Researcher: The target is a UPF0158 family protein from an unclassified Psychrosphaera. Its site is mostly helical, with some loop residues.

Target sequence: MIIDLDEIINAVEFVSASHVFDNEAYINRKSGDIIYIGDLIDEPAPSDLNEAGKYLQIPTKRALDLGKRLALDFTALNMPDKSGYILSVFSRSGAYERFKTLLDNRGQTENWYAYENNKIKVAVIDWCKANSINYT

Starting nanobody: QVQLQESGGGLVQPGGSLRLSCAASGSTISLYQTGWYRQDPGKGRELVALIFSGGLTMYAGSVKGRFTISRDNAKNTVYLEMSSLKPEDTAVYYCNAISQEDPDDQVSFWGQGTQVTVSS

Folding the sequences together gives this model.
Amino acid sequence: MIIDLDEIINAVEFVSASHVFDNEAYINRKSGDIIYIGDLIDEPAPSDLNEAGKYLQIPTKRALDLGKRLALDFTALNMPDKSGYILSVFSRSGAYERFKTLLDNRGQTENWYAYENNKIKVAVIDWCKANSINYT
Amino acid sequence: QVQLQESGGGLVQPGGSLRLSCAASGSTISLYQTGWYRQDPGKGRELVALIFSGGLTMYAGSVKGRFTISRDNAKNTVYLEMSSLKPEDTAVYYCNAISQEDPDDQVSFWGQGTQVTVSS
Repeated sequence: MIIDLDEIINAVEFVSASHVFDNEAYINRKSGDIIYIGDLIDEPAPSDLNEAGKYLQIPTKRALDLGKRLALDFTALNMPDKSGYILSVFSRSGAYERFKTLLDNRGQTENWYAYENNKIKVAVIDWCKANSINYT
Repeated sequence: QVQLQESGGGLVQPGGSLRLSCAASGSTISLYQTGWYRQDPGKGRELVALIFSGGLTMYAGSVKGRFTISRDNAKNTVYLEMSSLKPEDTAVYYCNAISQEDPDDQVSFWGQGTQVTVSS
């Protein structure tokens, strides 16, 4: 069973959405199909979802450590004069919006988009290896 | 801070088509989860369609097969292509952008809305 890596990355994006949607996703280990569950998904959850060993739950970006650490690392690499400031960005709510404002003011938004996408890809590949998931 | 401006609403006959546009400024729209919501008078906003930062799309059951959400990153714009319109689709349509990186710390932005009226 071999799964398109981009499909897994899309599933990570889906499960990382707002808690309001109650989004979950699973890989059927036998078929390689990705099962989406949430308020916008018309299909009911499979009746065998809790069957041991059959499904692998898709992790969130948070579970893959793709949050604050990435923003801190990116800032240290690309805007080192803002390394102190970035700590204040994450000191209260609305942190990612303030980070996006910083990116825009420094012309770094496209660099951040490329950086984040690459780090997501690497994390998903590592997760696949750790869970014996073959991908293309 | 992202700012959203909807356009493309109007009066259309049942079975007709419209394309709504949500032009973003002040930030890059592809960094957000973006969606279209609609609202009847006296009711809350109902989700219509979503497009995630990575490009995955999702739709409410009532519009599946009739509406298509898309994003043009070069124009910093999200679209809702509506076809086979029904009187039930009459509403104010709002564009929404959400910073979704932390589900416990989300910031949401709304446009001003554009009216869609489906009537003979």

Modeller: Structures and binding changes alike are computed, with no measurement to confirm them. Numbering is sequential along each chain, and mutations are always in the binder. Each mutant is made from and compared with the template, the best design so far.

Researcher: What does F52→Y/S99→D do? F52 in CDR2 touches target F14 and A17; S99 in CDR3 hydrogen-bonds to target E97 and K100.

Modeller: Computed binding goes down sharply, with no reliable pose. Aspartate may repel target E97, though the tyrosine could also contribute.

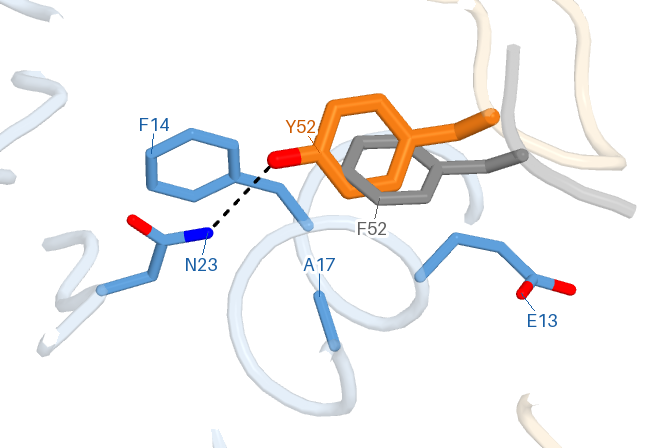
F52→Y near target E13, F14, A17 and N23, with the old side chain gray, the new orange and target residues blue. Throughout, dashed lines are the polar contacts of just the one model drawn; the text counts only contacts that most of the models share.

Researcher: And S99→N/E101→D? Near that serine, binder E101 touches target Y96 and salt-bridges target K100.

Modeller: Predicted affinity falls. The pose is uncertain, but side-chain length may matter here.

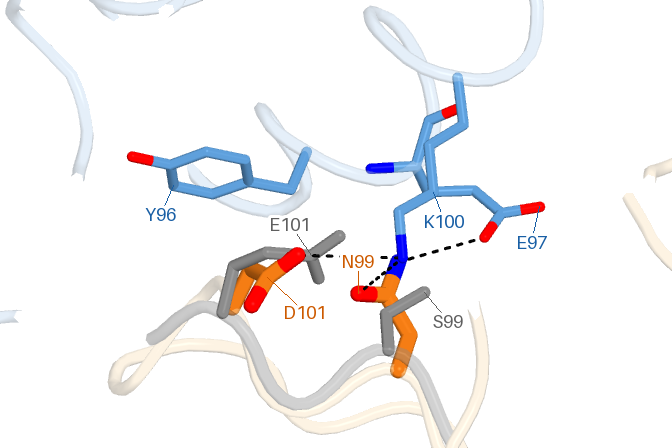
S99→N/E101→D near target Y96, E97 and K100.

Researcher: What about D102→S/D104→L? Both CDR3 aspartates pair with target R62, and the first also touches target Y96.

Modeller: The modelled interaction gets much weaker. No dependable pose emerges; losing both partners for the arginine is a plausible cause.

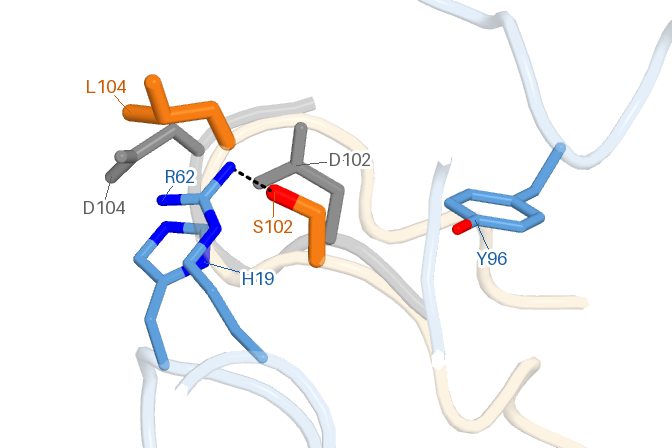
D102→S/D104→L near target H19, R62 and Y96.

Researcher: S99→F/E101→Y puts aromatics in place of two polar partners of target K100.

Modeller: The predicted effect is strongly negative. Placement is unclear, but the rings probably add crowding while sacrificing polar bonds.

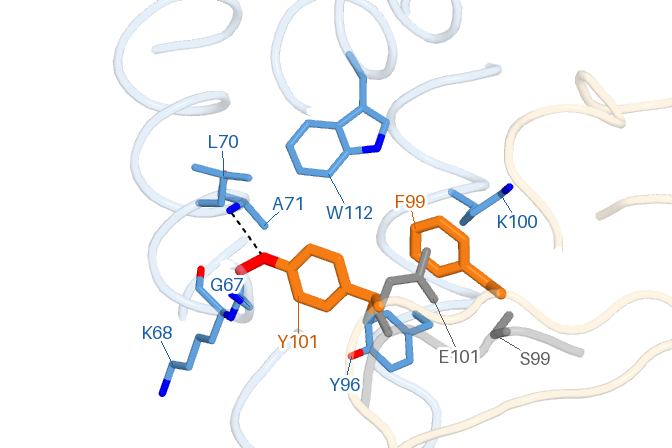
S99→F/E101→Y with target residues including Y96, K100 and W112.

Researcher: And L31→V/D104→N? L31 in CDR1 lies against target K100, T109 and Y113; binder D104 pairs with target R62.

Modeller: Computed binding goes down, without a trustworthy pose. Shorter hydrophobic reach or the lost charge could be responsible.

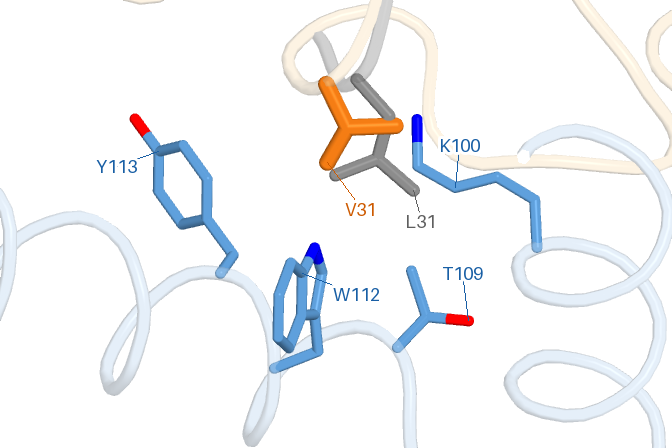
L31→V near target K100, T109, W112 and Y113.

Researcher: What does E101→D do alone, at the contact with target Y96 and K100?

Modeller: It is predicted to weaken binding. Both contacts survive, but the carboxylate sits near target E116, suggesting repulsion. Binder S99 also loses its hydrogen bond to target E97.

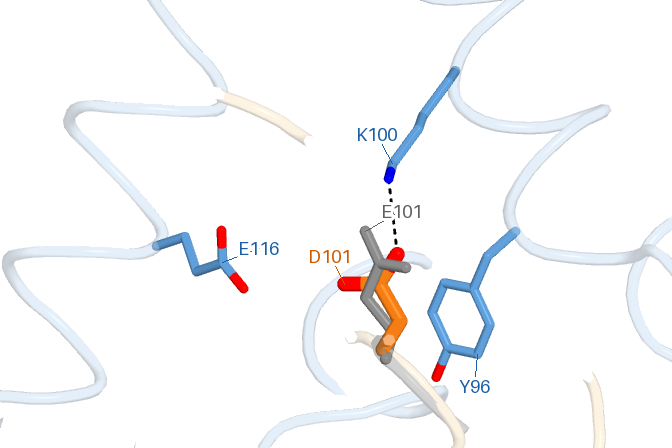
E101→D near target Y96, K100 and E116.

Researcher: How about S30→G/Q33→L in CDR1? The serine rests on target Y113; the glutamine grazes target A17 and F21.

Modeller: Predicted affinity rises, and this becomes the template. The glycine makes little contact, the leucine meets target F21, and binder S53 gains a hydrogen bond to target E13. Covering the aromatic ring may help, though neither mutation is isolated.

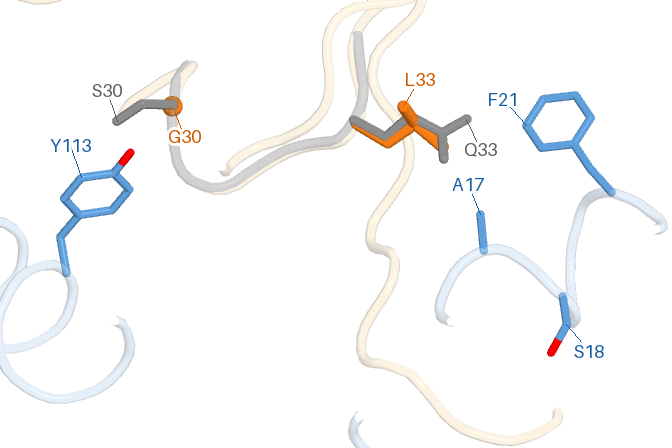
S30→G/Q33→L near target A17, S18, F21 and Y113.

Researcher: And Q106→V? This CDR3 glutamine now touches target V20 and hydrogen-bonds to the backbone of target H19.

Modeller: The modelled interaction gets stronger, so the mutation is kept. Valine gives up the hydrogen bond but still touches target V20, suggesting that a compact nonpolar group suits this spot.

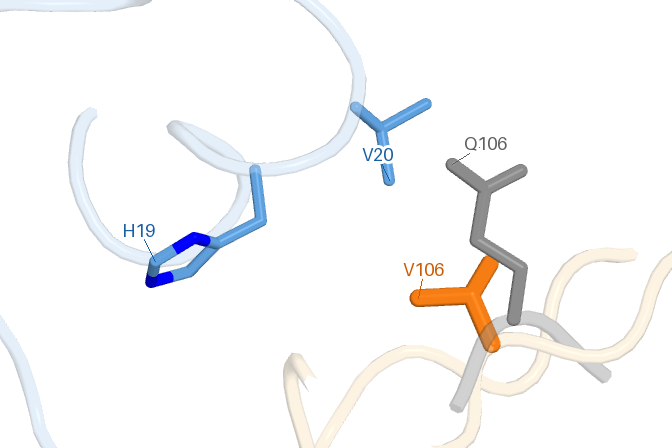
Q106→V near target H19 and V20.

Researcher: What about S27→K/F52→L? The CDR1 serine brushes target K100; the phenylalanine now lies against target E13 and F14.

Modeller: The predicted effect is negative. Lysine gains a salt bridge to target E97, but leucine loses target F14, and binder S53 loses its bonds to target E13 and Y113. The CDR2 losses may outweigh the CDR1 gains.

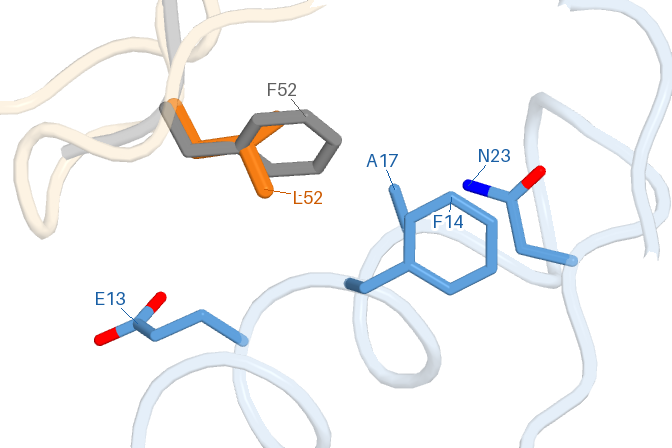
F52→L near target E13, F14, A17 and N23.

Researcher: D102→K reverses a charge that contacts target R62 and Y96.

Modeller: Predicted affinity falls. Lysine only skims target H19 and R62, so the missing salt bridge and packing probably account for it.

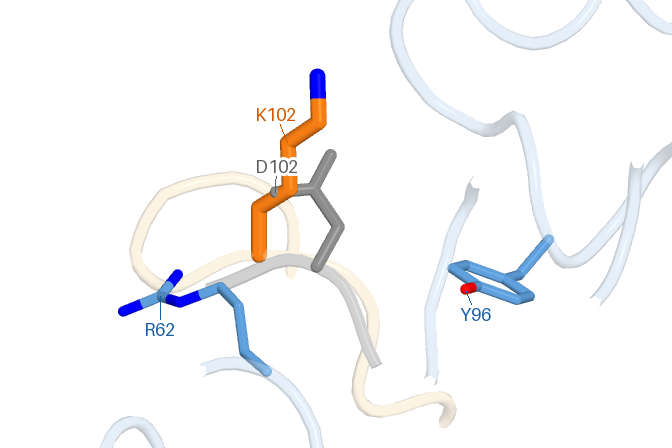
D102→K near target R62 and Y96.

Researcher: And F52→L/P103→V? The ring contacts target E13 and F14, and the CDR3 proline contacts target H19 and R62.

Modeller: Computed binding goes down steeply. Leucine keeps both contacts, valine keeps only target H19, and binder S99 loses its bond to target E97. These changes hardly explain so large a drop; perhaps proline shapes the loop.

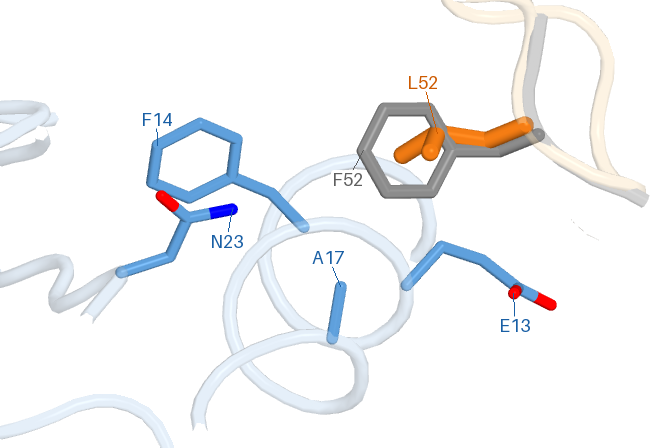
F52→L beside target E13, F14, A17 and N23.

Researcher: What follows from L33→G/Y59→G? The leucine covers target F21; the CDR2 tyrosine scarcely reaches target L40.

Modeller: The modelled interaction gets weaker. Binder G33 has no stable contact, G59 stays marginal, and binder I98 loses target F21. Uncovering that ring or loosening the fold could explain it.

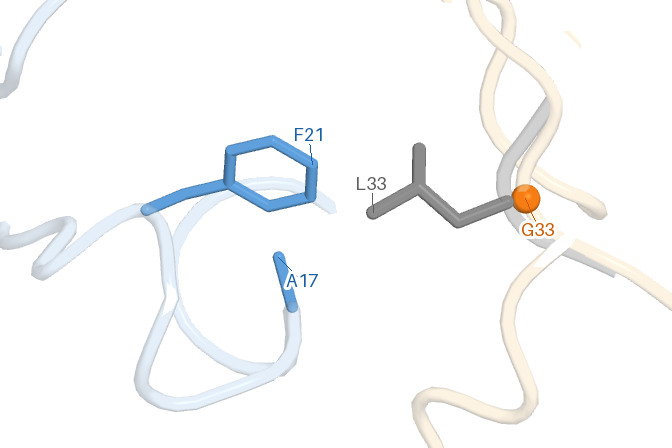
L33→G near target A17 and F21.

Researcher: And Y32→E? This CDR1 tyrosine hydrogen-bonds to target E97 and leans on both it and target K100.

Modeller: It is predicted to weaken binding greatly. The pose is unresolved, but glutamate would remove the ring and probably repel target E97.

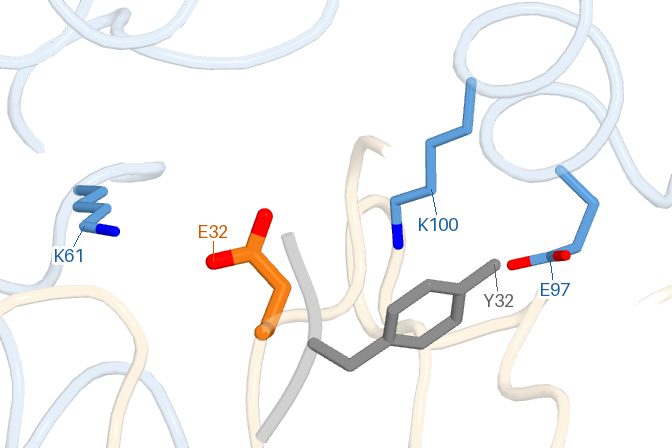
Y32→E laid onto the earlier design's pose, with target K61, E97 and K100.

Researcher: How does L50→W/D102→L fare? The CDR2 leucine touches target F21 and L40; the aspartate contacts target R62 and Y96.

Modeller: Predicted affinity falls sharply. Tryptophan keeps only target F21, and the new leucine meets target F90 and Y96. That packing apparently cannot make up for the lost salt bridge and target L40 contact.

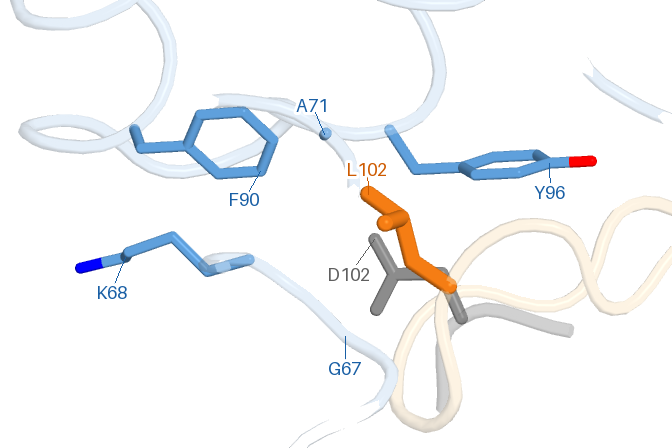
D102→L with the old binder laid onto the new pose, near target residues including F90 and Y96.

Researcher: What about G26→R/I98→F? The CDR1 glycine hardly touches target D104; the CDR3 isoleucine rests on target F21.

Modeller: Computed binding goes up, making this the template. Arginine salt-bridges target D104, phenylalanine meets target V20, and binder S27 hydrogen-bonds to target D104 and T109. These gains may outweigh bonds lost by binder L31 and S99, though neither mutation can be credited alone.

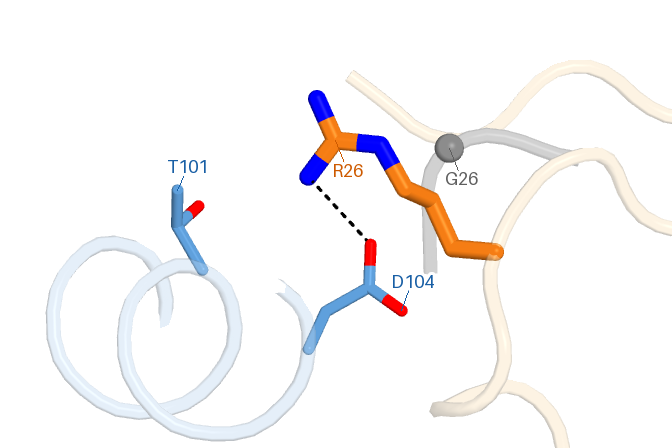
G26→R near target T101 and D104.

Researcher: And R26→G/E101→D? The arginine pairs with target D104; the glutamate contacts target Y96 and K100.

Modeller: The predicted effect is negative. The arginine's salt bridge disappears and binder S27 loses bonds, while aspartate keeps its contacts but again approaches target E116. Both mutations plausibly contribute.

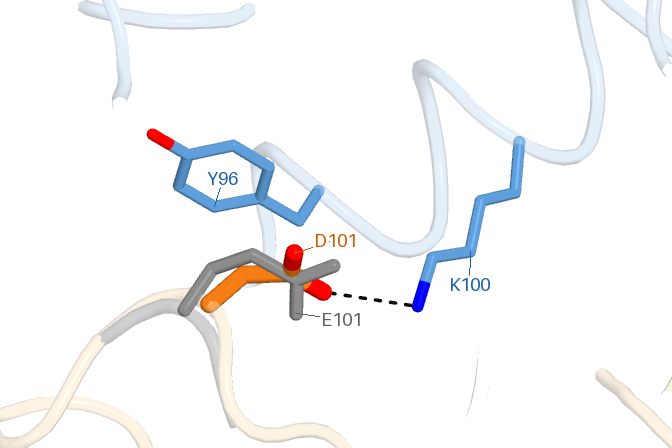
E101→D near target Y96 and K100.

Researcher: T28→P changes a CDR1 residue lying against target K100, D104 and T109.

Modeller: Computed binding goes down. Proline loses target K100, and binder R26 and S27 lose bonds to target D104, although binder L31 and S99 regain hydrogen bonds. Proline's constrained backbone may reposition the loop.

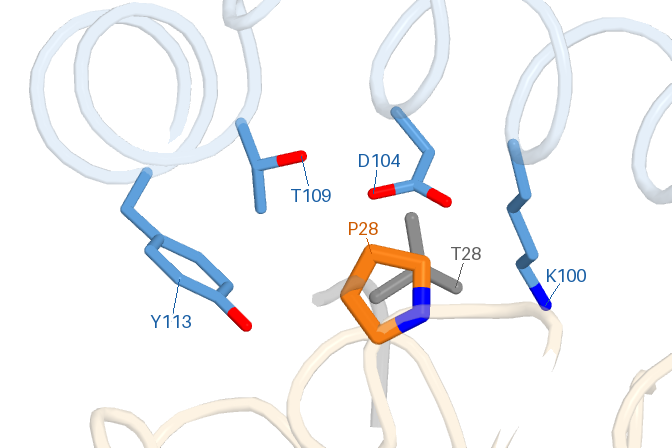
T28→P near target K100, D104, T109 and Y113.

Researcher: Which design is best overall?

Modeller: The one carrying G26→R/S30→G/Q33→L/I98→F/Q106→V. Its predicted binding is much stronger than the starting nanobody's, and its interface is confidently modelled.

Final sequence: QVQLQESGGGLVQPGGSLRLSCAASRSTIGLYLTGWYRQDPGKGRELVALIFSGGLTMYAGSVKGRFTISRDNAKNTVYLEMSSLKPEDTAVYYCNAFSQEDPDDVVSFWGQGTQVTVSS

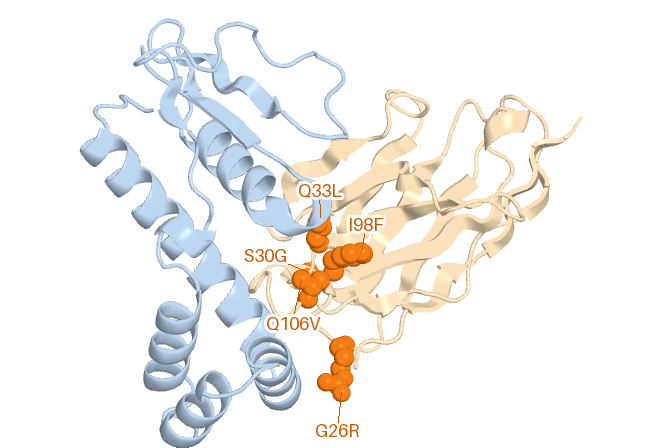
The final complex, with the target pale blue, the binder pale orange and side chains differing from the start as orange spheres.

Researcher: What does this target want from a binder?

Modeller: The predictions favor nonpolar coverage of target F14, V20, F21 and L40. Binder L33, L47, L50, F52, L56, M58 and F98 supply it, and valine is preferred over glutamine at binder position 106. Binder L31 and Y32 provide an aliphatic and an aromatic contact around target K100, with the tyrosine also bonding to target E97.

They also favor matched charges: binder R26 with target D104, binder E101 with target K100, and binder D102 with target R62. Small polar residues, binder S27 and S53, add hydrogen bonds.

In the binder, they argue against shortening E101, reversing the charge of D102, or placing glutamate at 32 or proline at 28. Replacing F52 or S99 also looks unfavorable, though that evidence comes only from paired mutations.